Scientist: An aspartate on a target helix meets both chains of this antibody Fv. The target is a membrane protein from Alphaproteobacteria, possibly just one domain of it.

Target sequence: MVAHGNQRNKWRREAFIEAYGPGRFTIGDRVINGALLVLPDRWIPLDVAKFDHLDEDILTAIKPLMDGLDILLIGTGASMALIPGYVREWALAAHMSMDPMDSGAAARTFNVLLSEERRVAALLFPV

Starting antibody: VH: EVQLVESGGGLVQPGGSLRLSCAASGYISENAWMHWVRQAPGKGLEWVGMIDPYDGDTRFNPNFKDRFTISADTSKNTAYLQMNSLRAEDTAVYYCATDRGVFQFLYYWGQGTLVTVSS VL: DIQMTQSPSSLSASVGDRVTITCKSSQSIYYSEYKSNLLAWYQQKPGKAPKLLIYWASNLKSGVPSRFSGSGSGTDFTLTISSLQPEDFATYYCQQSYDTPWTFGQGTKVEIK

Here is the predicted structure of the unmutated complex.
């Protein structure tokens, strides 16, 4: 048992992406509907379902979690989407190398980079 | 766009029971919790409790834990507040609200439903 | 429980005035994992639900006018409205989410002079 504050943290330690499909991802034994942020040691469901609904409040809230990471994979859905300027500017301010691709590619690349102990995060939107 | 709609409010006698519903539309992340917040007439906001719809884990304001329960039905995207042994001081507008994943603040609010406890 | 104390409980002001509302927590609400104070400010107009203005003490929610700002850390927090507008006459609440039960300040009613 770690801290007294913020007793609702239920994140899992492993972040290996087991599967993906329409509208969902599987990490460990859990099926997650919608978008997520995957970190080397945990994952967080996001309050959006589609890449084009991403907003600056979500980016602001996750920025502290990017500390110590170098690479941000962005899985934009079934196919790679254009990255809005505010997302690109955010990644630069967070000192992250941003790499957009379709979500299947992002999930597979994340697992590879994680297994190589790289400092990677993945922002994933379902197909 | 997330929208929350409360229902089930009304007039009830002291000692009675009432179940409030909060129906959500739009996408809500699995890291988000559903909250109930109440406001007595002319008074401030009071947090009642919250539920994690994913596994049913609940946290309550200690003032309510013996009389109120919170539940959720994820198939209907709906949370419930069961209120028992109601008292006059429970008269209030009851709001449901959701936080937004890691944000841990009340981002989306319903319109509220009035509960009046009176003889 | 973490108590949240707002000051003043009410104030009267004119359009164009600078308004300052303070909120004090009974203990620190800084959460080191997020490097943020878990404090929010809400605006509520009569007959309406509260509306989020500021989260994590100083982050303005998207769509909220820039005349609103938040500051402070640890236990002492401030909401500032730099030039009060007619639509800003409302009651304002601070709220901590550091620990359960989540708690609100008593509210500050901003009225037209």
């Amino acid at each position: 048992m770690v801290a007294h504050g913020n007793q609702r943290n239920k994140w899992r330690r492993e972040a290996f992406i087991e599967a993906y499909g329409p509208g969902r991802f599987t990490i460990g034994d859990r099926v997650i509907n919608g978008a997520l942020l995957v970190l080397p040691d945990r994952w967080i469901p996001l309050d959006v379902a589609k890449f084009d609904h991403l907003d600056e409040d979500i980016l602001t809230a996750i920025k502290p979690l990017m500390d110590g990471l170098d690479i941000l994979l962005i899985g934009t859905g079934a196919s790679m989407a254009l990255i809005p300027g505010y997302v690109r500017e955010w990644a630069l301010a967070a000192h992250m190398s941003m790499d957009p691709m379709d979500s299947g590619a992002a999930a597979r690349t994340f697992n590879v980079l994680l297994s190589e102990e790289r400092r990677v995060a993945a922002l994933l939107f379902p197909v | 766009e997330v929208q929350l709609v409360e229902s089930g409010g009304g007039l009830v006698q002291p000692g009675g029971s009432l179940r409030l519903s909060c129906a959500a539309s739009g996408y809500i992340s699995e890291n988000a919790w559903m909250h109930w917040v109440r406001q007595a007439p002319g008074k401030g906001l009071e947090w009642v409790g919250m539920i994690d719809p994913y596994d049913g884990d609940t946290r309550f304001n200690p003032n309510f834990k013996d009389r109120f329960t919170i539940s959720a039905d994820t198939s209907k995207n709906t949370a419930y507040l069961q209120m028992n042994s109601l008292r006059a001081e429970d008269t209030a507008v009851y709001y449901c609200a959701t936080d937004r994943g890691v944000f841990q603040f009340l981002y989306y609010w319903g319109q509220g439903t009035l509960v009046t406890v009176s003889s | 429980d973490i108590q949240m104390t707002q000051s003043p409980s009410s104030l009267s002001a004119s359009v164009g005035d600078r308004v300052t509302i303070t909120c004090k927590s009974s203990q620190s609400i800084y959460y080191s994992e997020y490097k943020s104070n878990l404090l929010a400010w809400y605006q509520q107009k009569p007959g309406k639900a509260p509306k989020l203005l500021i989260y994590w003490a100083s982050n303005l929610k998207s769509g909220v006018p820039s005349r609103f700002s938040g500051s402070g850390s640890g236990t002492d927090f401030t909401l500032t409205i730099s030039s009060l507008q007619p639509e800003d006459f409302a009651t304002y609440y601070c709220q901590q989410s550091y620990d359960t039960p989540w708690t609100f300040g008593q509210g500050t009613k901003v009225e037209i002079k």

Colleague: That is Asp57. All structures and binding changes here are predictions, not measurements. H: and L: mark the antibody's heavy and light chains, and target residues have no prefix. Numbering is sequential along each chain, not by an antibody scheme. Each mutant is compared with the parent, the best design so far.

Scientist: Does L:p.Lys35Tyr, in CDR-L1, improve complementarity with the target?

Colleague: No, predicted binding worsens. The lysine forms a salt bridge with Asp67, whereas the tyrosine rests against Leu65. That hydrophobic contact apparently does not repay the lost charge pair.

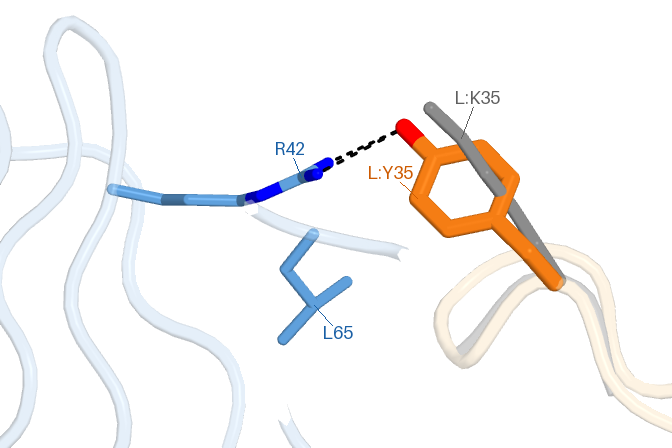
L:p.Lys35Tyr near Arg42 and Leu65, with the old binder overlaid on the new pose; close-ups show old side chains gray, new ones orange and target residues blue. Each close-up shows one of several predicted models, with close polar atoms joined by dashes; the discussion ignores those that don't recur across predictions.

Scientist: Is L:p.Tyr55Val + L:p.Leu60Phe a gain-of-affinity pair?

Colleague: No, predicted affinity falls sharply. In the parent, framework residue L:Tyr55 lies against Asp57, which L:Leu60 in CDR-L2 only grazes. The mutant cannot be placed reliably on the target, so its contacts are unknown, and neither edit can be blamed alone.

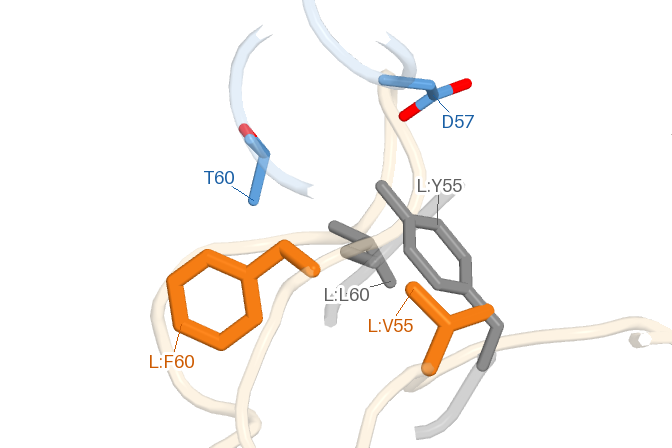
L:p.Tyr55Val + L:p.Leu60Phe, with Asp57 and Thr60.

Scientist: Should I expect L:p.Lys35Arg to boost binding?

Colleague: No, expect a decline. Arginine keeps the charge, but trades the Asp67 salt bridge for packing on Pro64 and hydrogen bonds to the Pro64 and Asp67 backbones. In this pose, the charge seems most useful when it reaches the carboxylate.

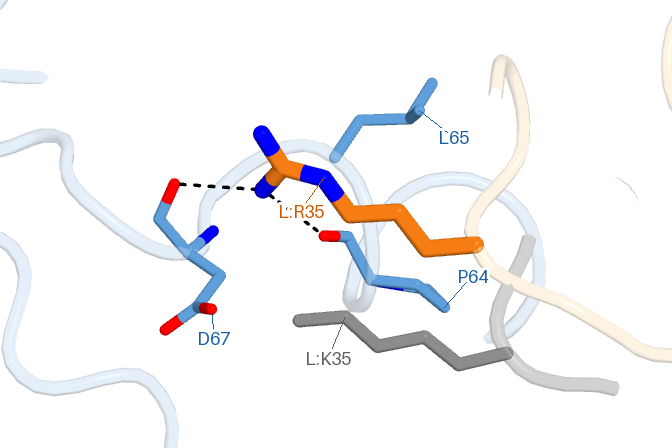
L:p.Lys35Arg beside Pro64, Leu65 and Asp67.

Scientist: Good or bad for binding: H:p.Phe103Leu + L:p.Tyr31Gln?

Colleague: Good, by prediction, and this becomes the parent. In CDR-H3, leucine keeps the phenylalanine's contacts with Asp57 and Ala61 but leaves Ile58. In CDR-L1, tyrosine packing on Asn6 gives way to a glutamine that just brushes His4 and Asn9. Elsewhere, H:Asn31 gains a hydrogen bond to the Leu46 backbone and H:Tyr107 settles against Asp57, while L:Glu33 loses its Arg42 salt bridge. The benefit may come from this resettling, but neither edit is isolated.

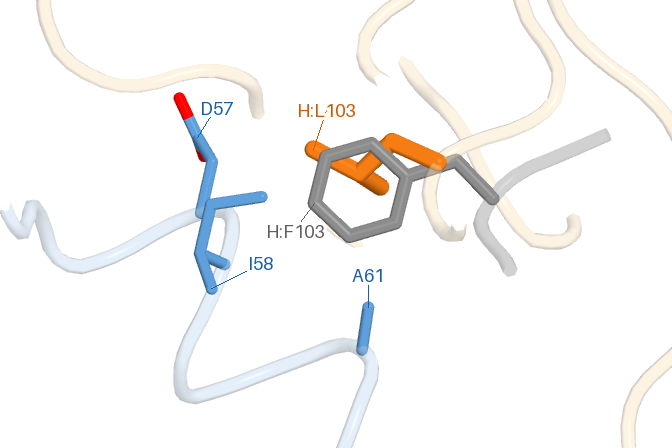
H:p.Phe103Leu, with Asp57, Ile58 and Ala61.

Scientist: Consider H:p.Tyr27Met, in CDR-H1. Does it raise, lower or preserve binding?

Colleague: It raises predicted binding and is carried forward. The tyrosine lies on Val48 and Ala49, while the methionine finds no lasting partner. L:Tyr34 regains contact with Leu65, but the contacts do not really explain the improvement.

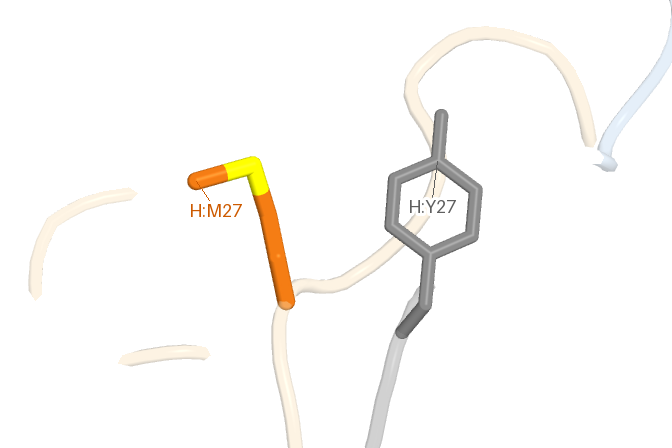
H:p.Tyr27Met, with the old binder overlaid on the new pose and no target residue close enough to draw.

Scientist: Does H:p.Arg100Tyr + L:p.Asp99Ser improve the fit?

Colleague: No, modelled binding is far worse. H:Arg100, in CDR-H3, forms salt bridges with Asp47 and Asp55 and packs against Asp47 and Ile58; tyrosine keeps only the Asp47 packing. In CDR-L3, L:Asp99 hydrogen-bonds to Gln7, whereas serine scarcely reaches Gly5. Removing a positive charge from an acidic patch is a likely cause, though either edit could contribute.

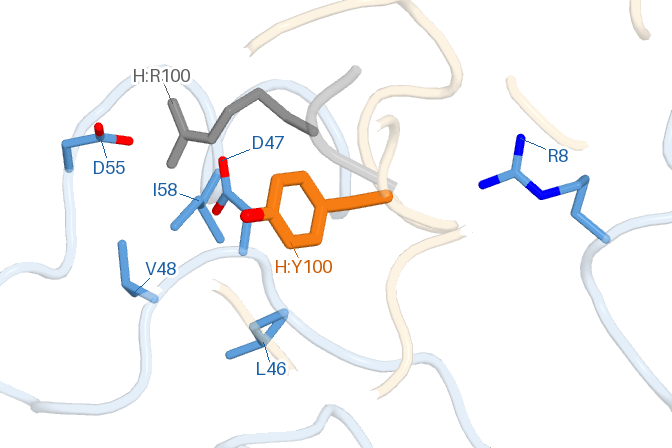
H:p.Arg100Tyr, with target residues including Asp47, Asp55 and Ile58.

Scientist: Is L:p.Tyr34Met a gain-of-affinity substitution?

Colleague: No, predicted affinity is about the same, so the parent stays. Both side chains reach from CDR-L1 to Leu65, suggesting that this contact needs no ring. Hydrogen bonds from H:Gln104 and L:Tyr98 to Asn6 disappear without evident cost.

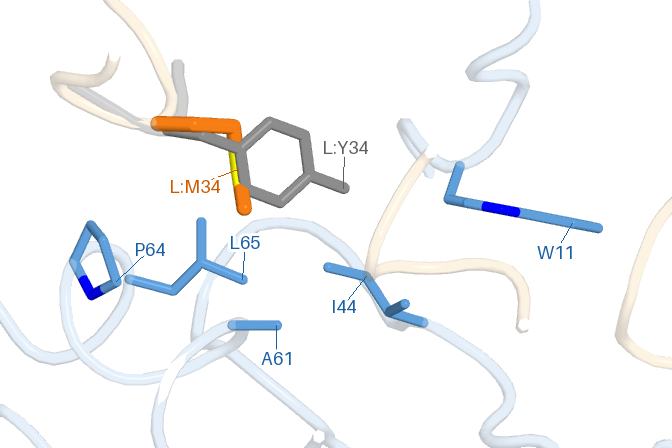
L:p.Tyr34Met amid Trp11, Ile44, Ala61, Pro64 and Leu65.

Scientist: Should I expect a boost from H:p.Tyr107Ser, in CDR-H3?

Colleague: No, expect a steep decline. The tyrosine both packs against Asp57 and hydrogen-bonds to it. Serine also has a hydroxyl but makes no stable contact, presumably being too short. The backbone of L:Ser62 lets go of Asp57 too, and a new salt bridge from L:Lys61 to that aspartate does not rescue the mutant.

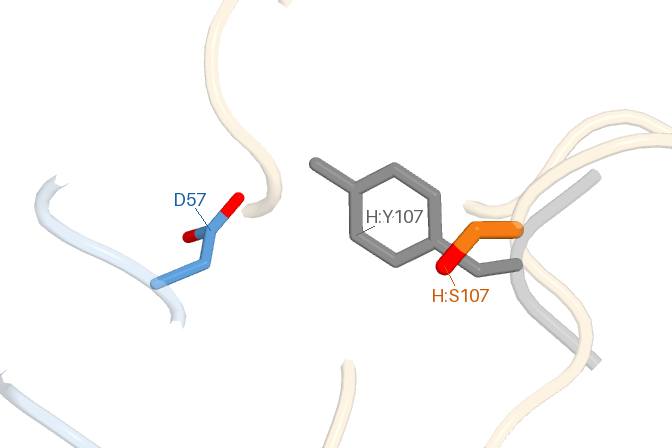
H:p.Tyr107Ser, with Asp57.

Scientist: Good or bad on the current parent: L:p.Lys35Arg?

Colleague: Neither, in the prediction, so lysine stays. This time arginine retains the Asp67 salt bridge while bonding to the Pro64 backbone. That may be why an edit that hurts the starting antibody is tolerated here.

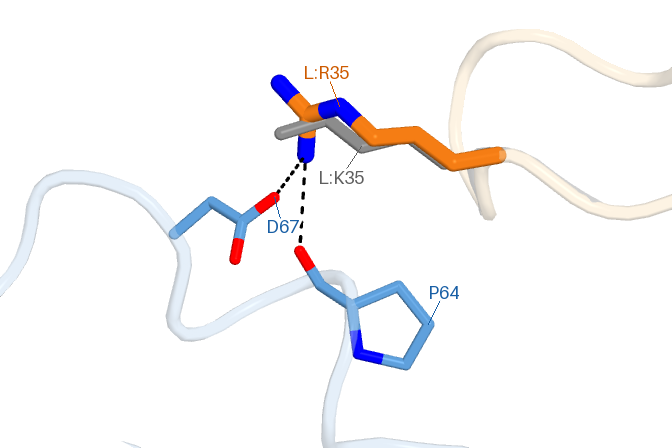
L:p.Lys35Arg beside Pro64 and Asp67.

Scientist: Consider L:p.Trp56Pro + L:p.Tyr98Trp. Is binding raised, lowered or preserved?

Colleague: Predicted binding is greatly lowered. L:Trp56, in CDR-L2, covers Ala61 and Pro64, and proline holds neither. L:Tyr98, in CDR-L3, rests on Gly5 and pairs its backbone with that of Asn6, while tryptophan only skims them. Both sites lose contact, so the damage cannot be assigned to one.

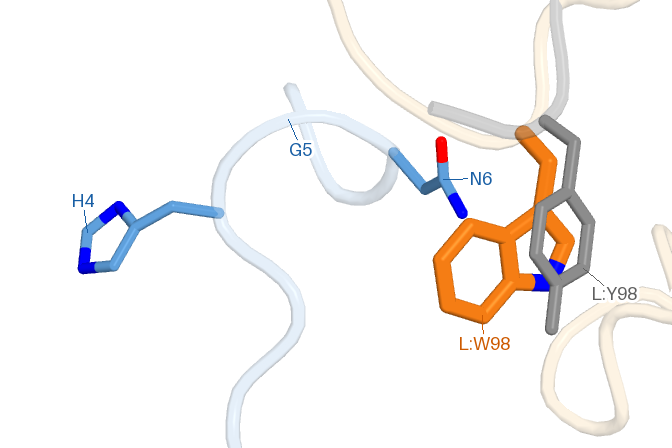
L:p.Tyr98Trp near His4, Gly5 and Asn6.

Scientist: Does H:p.Asp52Gln + L:p.Lys35Asn improve complementarity?

Colleague: No, computed binding worsens. H:Asp52, in CDR-H2, pairs with Lys10, and L:Lys35 with Asp67. Neither neutral amide keeps a steady contact, and H:Asn31 loses hold of Leu46. The missing salt bridges plausibly matter, in unknown shares.

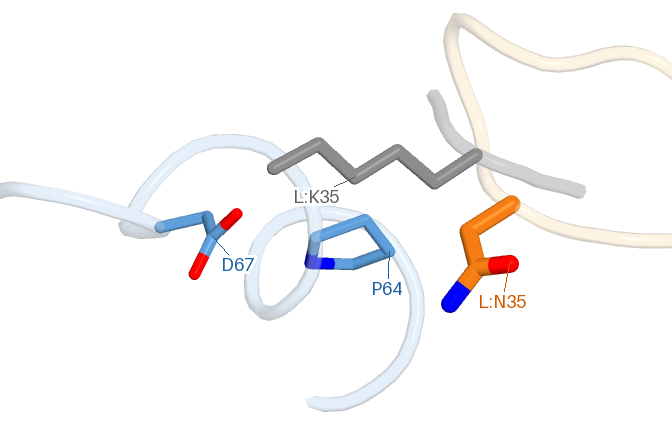
L:p.Lys35Asn, with Pro64 and Asp67.

Scientist: Does L:p.Tyr55Lys gain affinity?

Colleague: No, it reduces predicted affinity severely. The tyrosine hydrogen-bonds to Asp57 and lies across it and Thr60. Lysine forms a salt bridge with Asp57 but leaves Thr60. A ring against this helix seems worth more than an opposite charge.

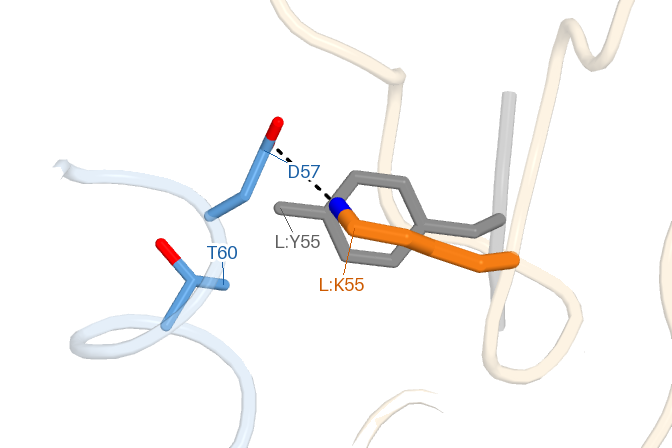
L:p.Tyr55Lys beside Asp57 and Thr60.

Scientist: Should I expect H:p.Trp33Glu, in CDR-H1, to boost binding?

Colleague: No, expect a large drop. Tryptophan packs against Arg8; glutamate does too, and adds a salt bridge. Elsewhere, H:Asn31 loses packing on Leu46, and L:Tyr34 on Leu65. Perhaps the charge pair cannot repay the loss of a broad ring and the cost of stripping water from a carboxylate.

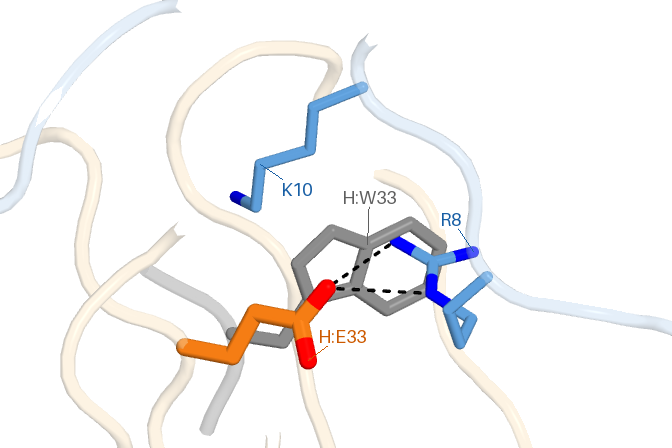
H:p.Trp33Glu near Arg8 and Lys10.

Scientist: Good or bad for binding: H:p.Val102Gly, in CDR-H3?

Colleague: Good, as modelled, and it becomes the parent. Valine touches Ile44, Leu46 and Ile62, whereas glycine makes a backbone-to-backbone hydrogen bond with Pro45. The pose shifts: H:Met27 reaches Lys50 and His53, and H:Asn31 bonds to the Ala35 backbone, while H:Tyr54 leaves Arg30 and L:Tyr34 leaves Leu65. Removing the side chain probably lets the loop approach the target strand more closely.

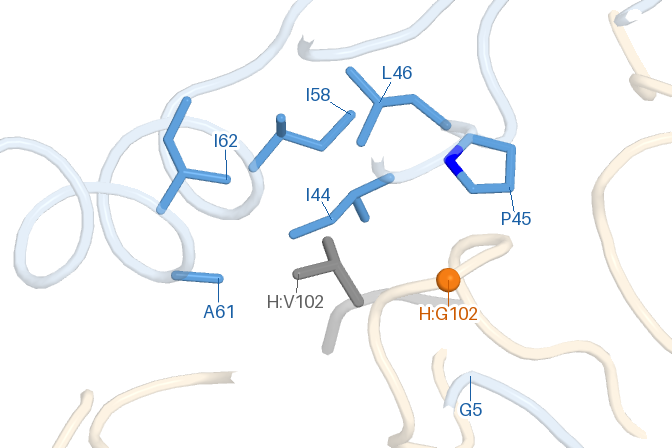
H:p.Val102Gly, with target residues including Ile44, Pro45, Leu46 and Ile62.

Scientist: Consider H:p.Gly102Phe + L:p.Lys35Tyr. Does it raise, lower or preserve binding?

Colleague: It lowers predicted binding by a wide margin. Phenylalanine contacts Ile44, Leu46, Ala61 and Ile62, but the Pro45 bond goes. The pose shifts again, undoing those new H:Met27 and H:Asn31 contacts. L:Tyr35 sits on Pro64 and Leu65, as the lysine does in this parent. Bulk at H:102 may obstruct the close approach, but the tyrosine edit is unfavorable by itself in the starting antibody and may share the blame.

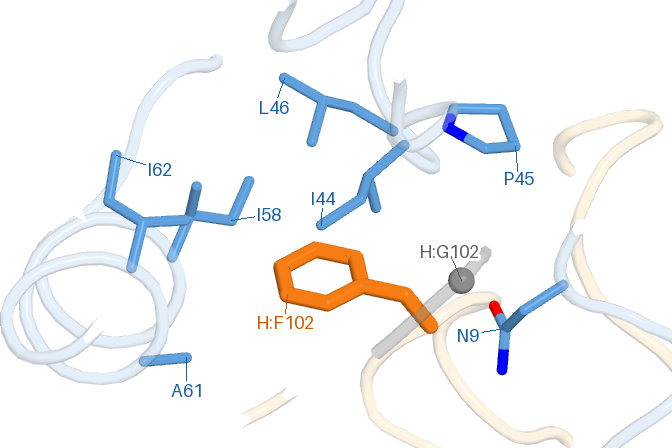
H:p.Gly102Phe, with target residues including Ile44, Pro45, Leu46, Ala61 and Ile62.

Scientist: Which design is best overall?

Colleague: The one carrying H:p.Tyr27Met + H:p.Val102Gly + H:p.Phe103Leu + L:p.Tyr31Gln. It is predicted to bind far better than the start, with a confidently modelled interface.

Final antibody: VH: EVQLVESGGGLVQPGGSLRLSCAASGMISENAWMHWVRQAPGKGLEWVGMIDPYDGDTRFNPNFKDRFTISADTSKNTAYLQMNSLRAEDTAVYYCATDRGGLQFLYYWGQGTLVTVSS VL: DIQMTQSPSSLSASVGDRVTITCKSSQSIYQSEYKSNLLAWYQQKPGKAPKLLIYWASNLKSGVPSRFSGSGSGTDFTLTISSLQPEDFATYYCQQSYDTPWTFGQGTKVEIK

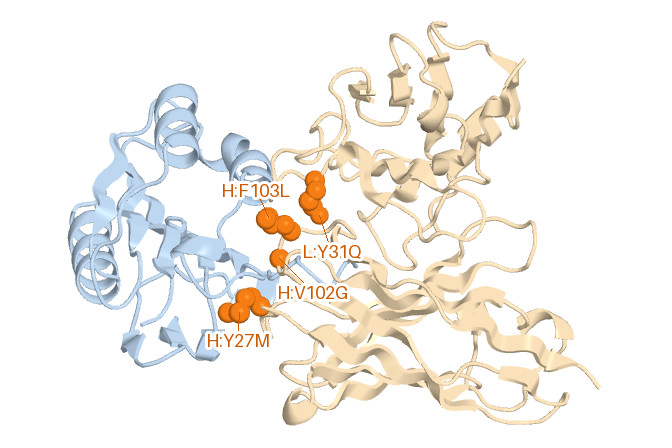
The final complex, with the target pale blue, the antibody pale orange and side chains that differ from the start as orange spheres.

Scientist: So what does this target want from a binder?

Colleague: The predictions favor tyrosines at H:107 and L:55, each offering Asp57 a ring and a hydrogen bond, and probably arginine at H:100 for Asp47 and Asp55. They favor glycine at H:102, against the Pro45 backbone. In that pose, H:Leu103 covers the hydrophobic patch of Ile44, Leu46, Ile58, Ala61 and Ile62, H:Asn31 bonds to the target backbone, and L:Trp56 rests on Ala61. Methionine is preferred to tyrosine at H:27, while L:34 accepts either.

Before the pose shifts, tryptophan far outdoes glutamate at H:33, and nothing tried beats lysine at L:35, although their respective Arg8 and Asp67 contacts are absent from the final interface. The predictions argue against shortening H:Tyr107, probably against bulk at H:102, and against trading a well-packed aromatic ring for a salt bridge merely because an opposite charge lies nearby.